The binder covers a patch of loops and neighbouring strands on a cupin domain-containing protein from Archaeoglobus. This surface offers exposed aromatic rings, a proline, a pair of glycines and acidic side chains, and the helical, 94-residue minibinder meets it mainly with helices 1, 3 and 4.

Target sequence: MNVIIRREGEGEVVEGRGFKHIVKARTERMVVILTEMEPGAETDFYEHEGEEFRFVLYGKLECNVGGFVYELGWRDSMLHSSALPHKVKNIGKEKAIYLTVCSPPSDVLSEEGYF

Starting binder: DVEELLEFIIRRRQRAIAKIERMIEDGEGDPESLERLARRIARLIRELEALLRRARAAPPDDQEAFEDIRLQANAIVFELRQNPDFRAFLRLLR

All structures here are computed, and every binding outcome is a prediction drawn from them rather than a measurement. Each design applies several swaps to the baseline, the best binder so far.

The first design combines F8W, R13G, N74Q and F89V. The binder's Phe8 lies against target Phe45, Glu47 and Pro85, its Arg13 pairs with Glu47, its Asn74 hydrogen-bonds to the Gly66 backbone, and its Phe89 meets Phe115. The set appears highly detrimental to predicted binding. No reliable placement emerges, so the new contacts are unknown, and any of the swaps could be responsible.

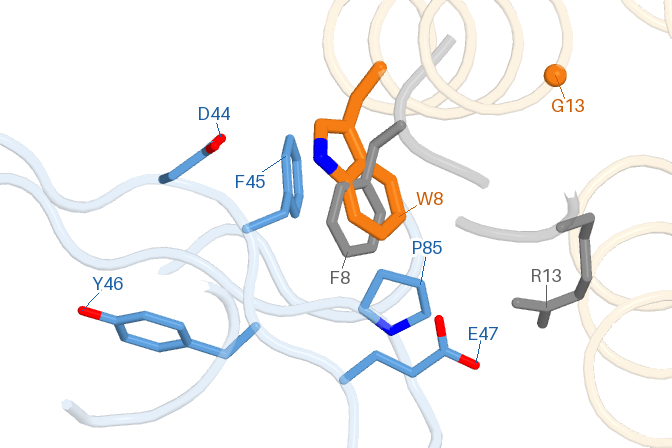
F8W and R13G near target Phe45, Glu47 and Pro85, with old side chains gray, new ones orange and target residues blue. Throughout, dashed lines are the polar contacts of just the one model drawn; the discussion ignores those that don't recur across predictions.

Next come L5M and P59D. Binder Leu5 rests on target Phe45, Gly66 and Pro85, while Pro59 sits in a loop without lasting target contact. This variant is predicted to enhance affinity and becomes the baseline. Met5 keeps those neighbours and adds target Gly67, although the binder's Arg81 loses its salt bridge to Glu47. Asp59 makes no steady contact, so the likelier contributor is methionine, whose flexible chain can spread over glycine backbone.

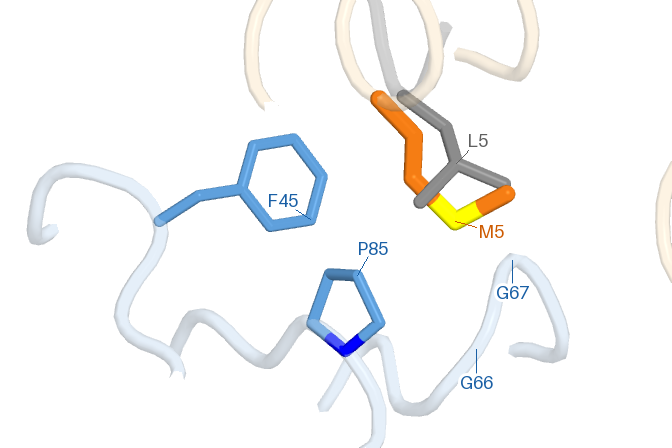
L5M beside target Phe45, Gly66, Gly67 and Pro85.

F8R and R94H replace the binder's ring against target Phe45, Tyr46, Glu47 and Pro85 and its terminal salt bridge to Glu49. In the model, they seem to hurt binding badly. Arg8 pairs with target Asp44 and retains only Phe45 of its former partners, and His94 disengages. A new charge pair probably cannot repay both losses.

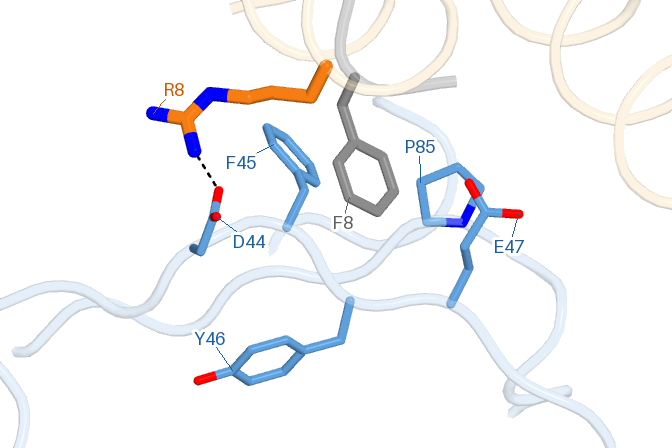
F8R with target Asp44, Phe45, Glu47 and Pro85.

Another design makes R15K, R70W and R81Q. Binder Arg15 grazes target Phe115, Arg70 lies along Gly67 and Phe68 and bonds to the Gly67 backbone, and Arg81 contacts His48 and Ala83. The change is expected to hurt binding. Lys15 finds target Glu112, but Trp70 lacks the backbone hydrogen bond and the shorter Gln81 gives up His48, either of which may outweigh that gain.

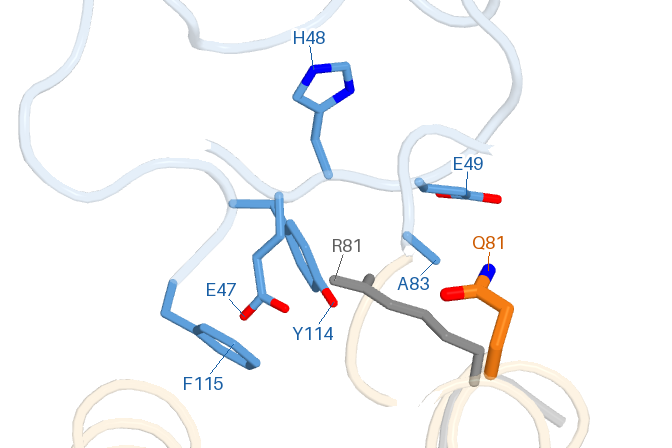
R81Q near target His48, Ala83 and Phe115.

R15M and L71I alter the binder's light touch on target Phe115 and its contact with Phe68. The modelled complex binds about as tightly as the baseline, which stays in place. Met15 settles onto Phe115 while Ile71 draws back from Phe68. The effects may cancel, or neither position may matter much.

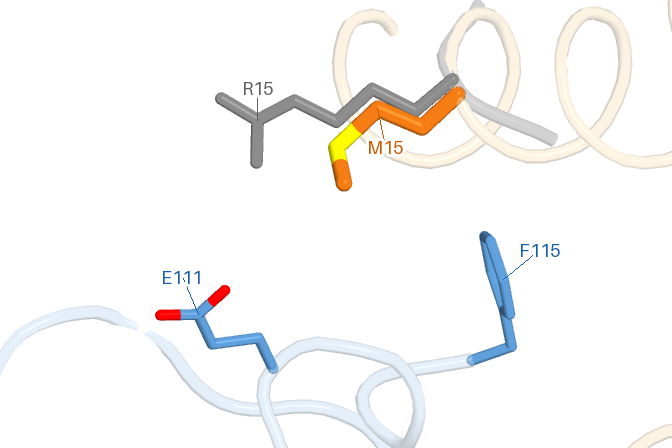
R15M near target Glu111 and Phe115.

Now consider F8L, R12K, N74T and V77W. Besides the ring at Phe8, the binder changes Arg12, which pairs with target Glu47 and bonds to the Glu111 and Tyr114 backbones; Asn74, which meets Gly66 and Leu84; and Val77, which meets Ala83. The prediction is sharply reduced binding, with no dependable docking. Leucine may cover too little surface, or tryptophan may crowd valine's space.

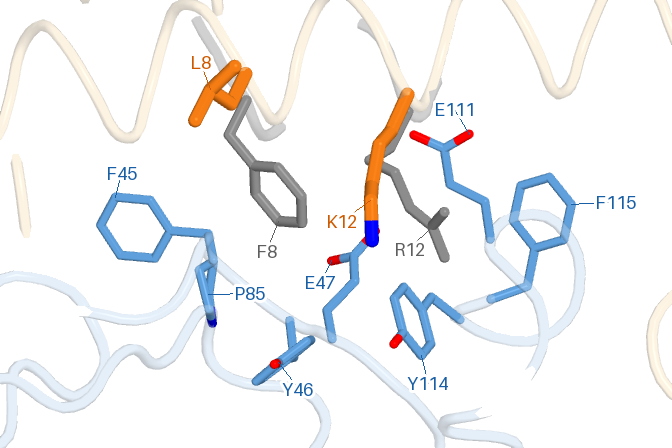
R12K and F8L laid onto the earlier design's pose, near target Phe45, Glu47, Pro85 and Tyr114.

E4F, M5V and R70T affect binder Glu4, which touches target Phe45 and pairs with Lys87, along with Met5 and Arg70 beside the target's glycines. Together they appear very damaging to computed binding. Phe4 has no steady partner, Val5 reaches neither glycine, and Thr70 loses the bond to Gly67. The binder's Leu71 also leaves target Phe68, suggesting that this whole edge loosens.

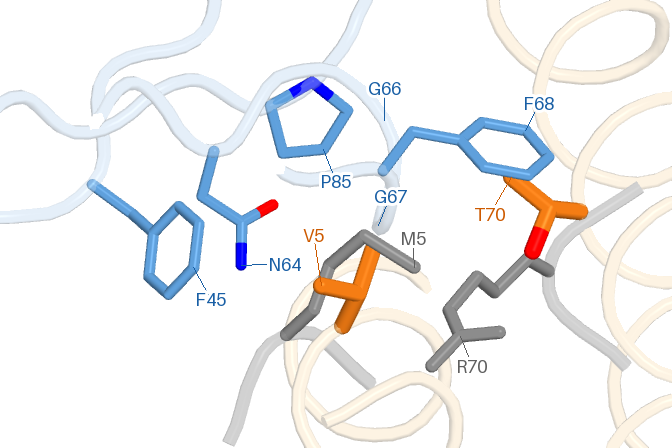
M5V and R70T near target Phe45, Gly66, Gly67 and Phe68.

With E4D, R13N and V77I, the binder's salt bridges to target Lys87 and Glu47 and its contact with Ala83 are in play. The variant comes out with lower predicted affinity. Ile77 adds target Pro85 and binder Arg81 regains Glu47, but neither Asp4 nor Asn13 forms a salt bridge. Aspartate has glutamate's charge, so its shorter reach is probably the trouble at position 4.

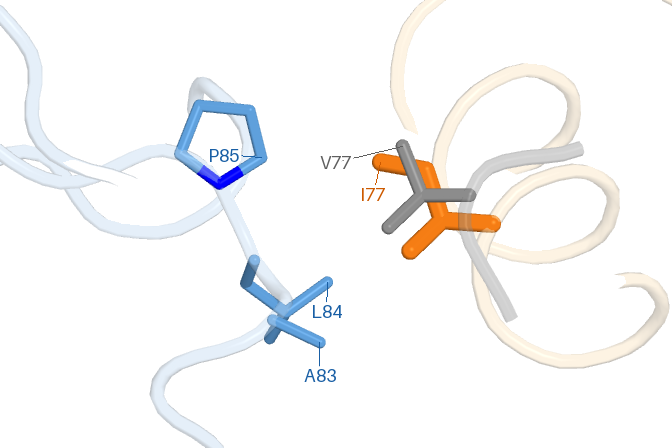
V77I beside target Ala83, Leu84 and Pro85.

The next swaps are R12N, D68S and F78L. Binder Arg12 holds target Glu47 and the Glu111 and Tyr114 backbones, Asp68 has no regular partner, and Phe78 covers Ser81 and Leu84. The computed verdict is that they help binding, and all three enter the baseline. Asn12 hydrogen-bonds to Glu47, Leu78 keeps Leu84, Ser68 stays uninvolved, and binder Arg15 takes over bonding to Tyr114. These contacts do not explain the gain, though they suggest that position 12 needs no positive charge.

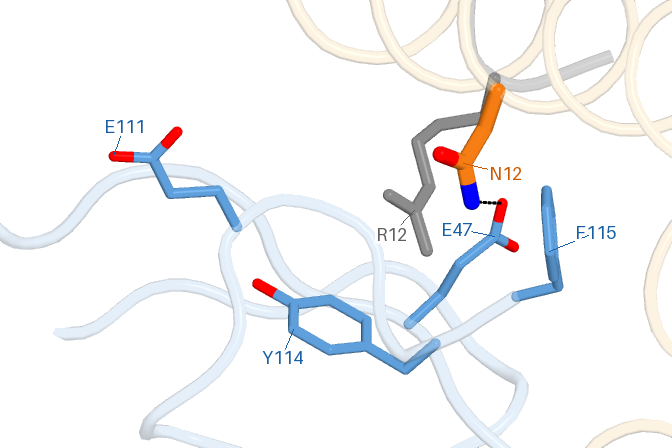
R12N with target Glu47, Glu111, Tyr114 and Phe115.

F8Y, A16G, K19R and R81Q follow. Binder Phe8 sits in its site by target Phe45 and Pro85, Ala16 and more faintly Lys19 touch Phe115, and Arg81 meets His48, Ala83 and the Phe115 backbone. The change seems to do little to predicted binding and is not kept. Tyr8 preserves the ring's contacts and bonds to the target's Glu47 backbone, Arg19 bonds to the Phe115 backbone, and Gln81 bonds to Tyr114. These may offset what Gly16 and Gln81 surrender at Phe115 and His48.

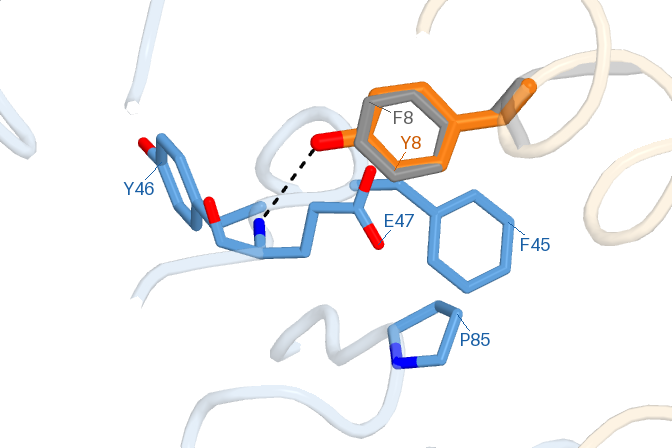
F8Y among target Phe45, Tyr46, Glu47 and Pro85.

I9L, L71K, R81Y and L90Q change the binder's Ile9 on target Pro85, Leu71 on Phe68, Arg81 by His48 and Ala83, and Leu90 at the fringe of Glu49 and Phe115. This complex is predicted to bind more tightly than the baseline and replaces it. Leu9, Lys71 and Gln90 behave much like their predecessors. Tyr81 hydrogen-bonds to target Glu47 and nestles among His48, Glu49, Ala83 and Phe115. A broad ring with a polar tip suits such mixed surroundings, making it the likeliest contributor, though it is not tested alone.

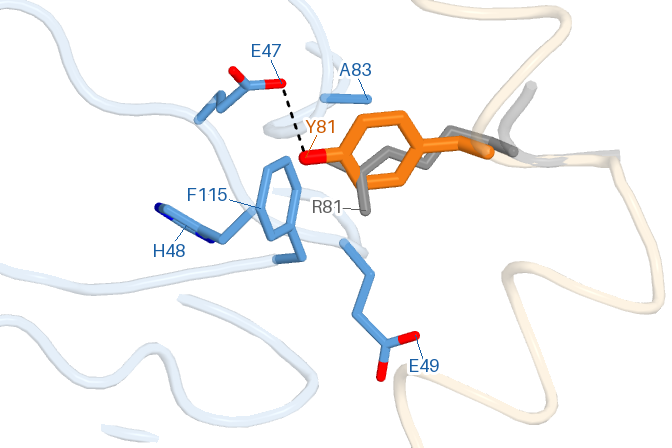
R81Y among target Glu47, His48, Glu49, Ala83 and Phe115.

Take R15F, V77L and Y81Q next. Binder Arg15 now only brushes target Tyr114, Val77 sits on Ala83, and Tyr81 has the contacts just described. Here the prediction is much weaker binding. Phe15 finds no stable partner, Leu77 shifts to target Pro85, and Gln81 retains only Ala83. Glutamine was tolerated in one design where it replaced arginine, so the drop may reflect how much more tyrosine supplies, compounded by the shift at position 77.

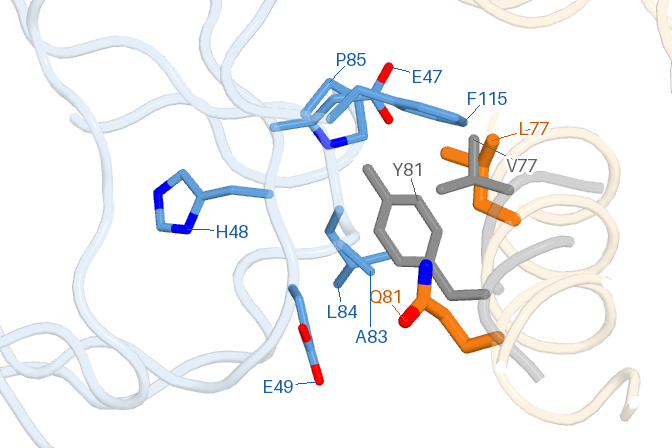
Y81Q and V77L near target Glu47, His48, Ala83 and Pro85.

F8W, L9Y and F86Y enlarge binder Phe8 and Leu9, both against target Pro85, and Phe86, against Phe115. They appear strongly detrimental to modelled binding. Tyr9 keeps Pro85, but Trp8 loses target Tyr46 and Tyr86 only skims Phe115. The binder's Glu4 and Met5 also leave Phe45, and the Lys87 salt bridge breaks, as though added bulk lifts the start of helix 1.

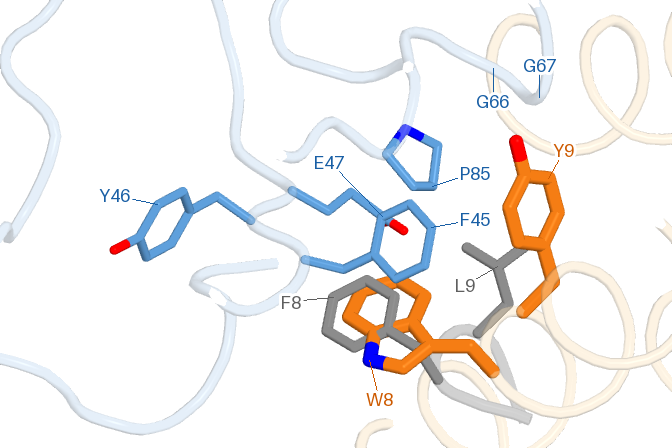
F8W and L9Y near target Phe45, Tyr46, Glu47 and Pro85.

Another combination is D1V, N12D, V77K and Q90I. Binder Asp1 grazes target Asn64, Asn12 meets Glu47 and Phe115, Val77 rests on Ala83, and Gln90 is marginal near Glu49. The variant has far lower predicted affinity and no trustworthy position on the target. Plausibly, Asp12 repels Glu47, or Lys77 brings charge into a nonpolar spot.

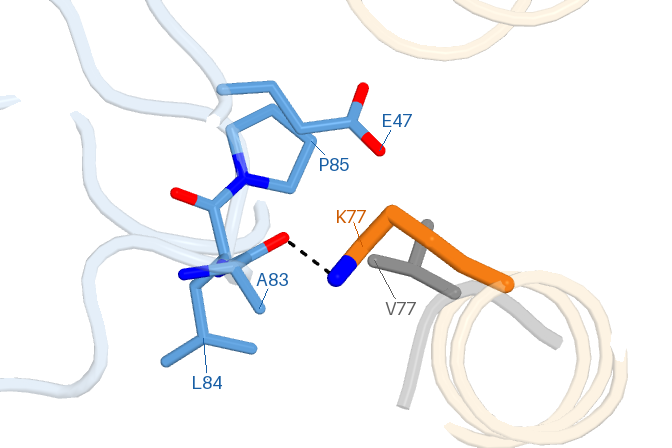
V77K near target Ala83, Leu84 and Pro85.

L9Q, F86E and R94E replace binder Leu9 on target Pro85, Phe86 on Phe115, and Arg94, which holds Glu49 and the Phe115 backbone. By the computation, they seem to hurt binding greatly. Gln9 still touches Pro85, but both new glutamates disengage and binder Asn12 loses its bond to Glu47. Negative charge probably suits this already acidic region poorly.

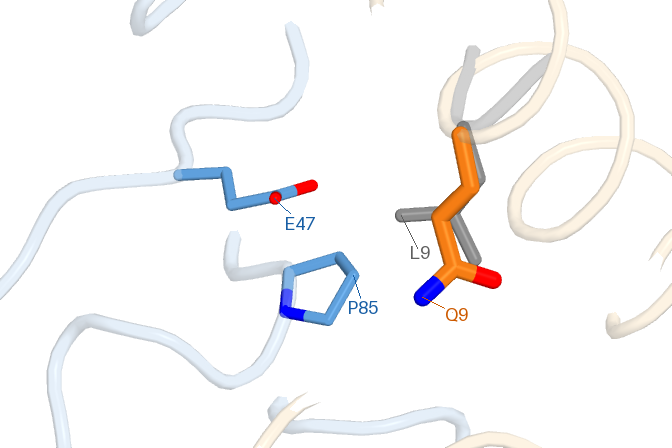
L9Q near target Glu47 and Pro85.

E4W, F8I, R13Y and L78W involve the binder's salt bridges to target Lys87 and Glu47, its ring by Phe45 and Pro85, and its contact with Leu84. The change is expected to hurt binding severely, and the model cannot place the binder with confidence. Removing both charge pairs and the ring could account for this, though their shares cannot be separated.

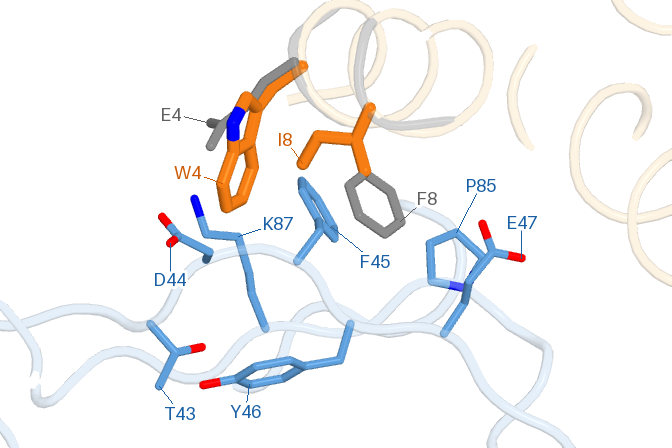
E4W and F8I laid onto the earlier design's pose, near target Phe45, Pro85 and Lys87.

R13W and R94K change the binder arginines paired with target Glu47 and Glu49. The predicted complex binds much less tightly than the baseline, and its geometry is uncertain. Lysine preserves the charge at position 94, so the cause may be the charge lost at 13, the loss of arginine's wider hydrogen-bonding head at 94, or both.

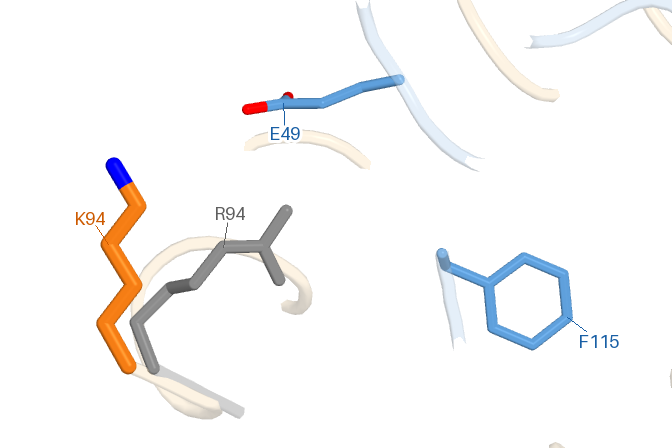
R94K laid onto the earlier design's pose, near target Glu49 and Phe115.

M5W and Q90A alter binder Met5, spread across target Phe45, Gly66, Gly67 and Pro85, and Gln90, at the margin of Glu49 and Phe115. The prediction is a large reduction in binding. Ala90 touches target Tyr114, but Trp5 misses Gly67, binder Glu4 loses Phe45 and Lys87, and Phe8 loses Tyr46. The rigid indole probably displaces its neighbours on helix 1.

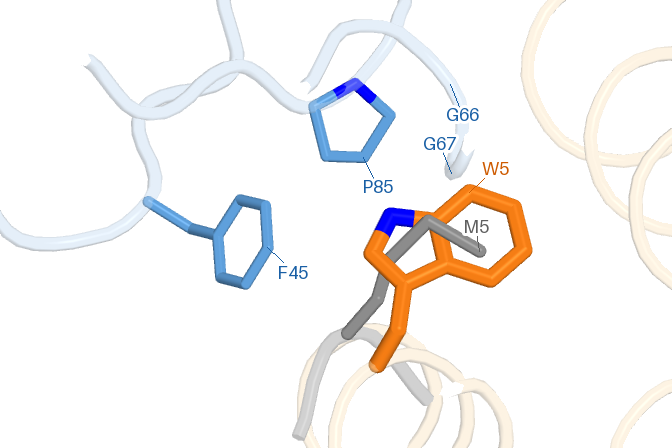
M5W beside target Phe45, Gly66, Gly67 and Pro85.

The best design overall carries L5M, I9L, R12N, P59D, D68S, L71K, F78L, R81Y and L90Q. It has a confidently modelled interface and is predicted to bind far better than the starting binder.

Final binder: DVEEMLEFLIRNRQRAIAKIERMIEDGEGDPESLERLARRIARLIRELEALLRRARAADPDDQEAFESIRKQANAIVLELYQNPDFRAFQRLLR

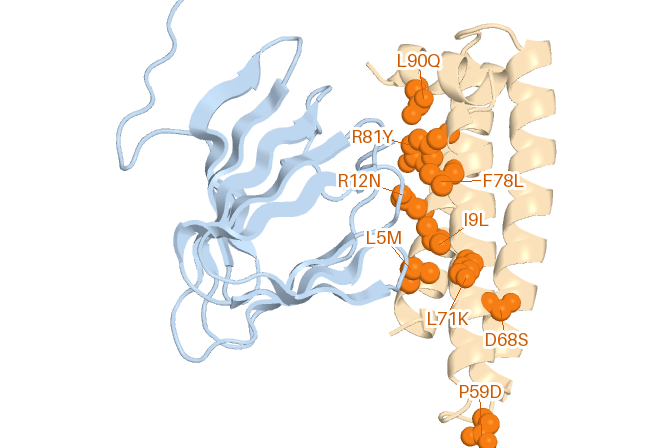
The whole final complex, with the target pale blue, the binder pale orange and side chains that differ from the start as orange spheres.

What the predictions favor on this target is close-fitting nonpolar contact flanked by well-placed charges, bearing in mind that no swap is tested alone. Around target Phe45 and Pro85, the binder does best with flexible methionine at 5, phenylalanine or tyrosine at 8, and an aliphatic residue at 9. Along the target's Gly66, Gly67 and Phe68, the predictions favor binder Arg70 and Asn74, which hydrogen-bond to exposed backbone. Compact Val77 and Leu78 on the binder suit target Ala83 and Leu84.

The target's Glu47 and Glu49 are best met by the binder's Asn12, Arg13, Tyr81 and Arg94, with Tyr81 and Phe86 also covering target Phe115. Binder Glu4 supplies the reach to pair with target Lys87, while positions 15 and 71 look more forgiving. The predictions disfavor tryptophan at the snug binder positions 5, 8 and 77, acidic side chains facing the target's glutamates, and swaps that break the salt bridges at binder positions 4, 13 and 94.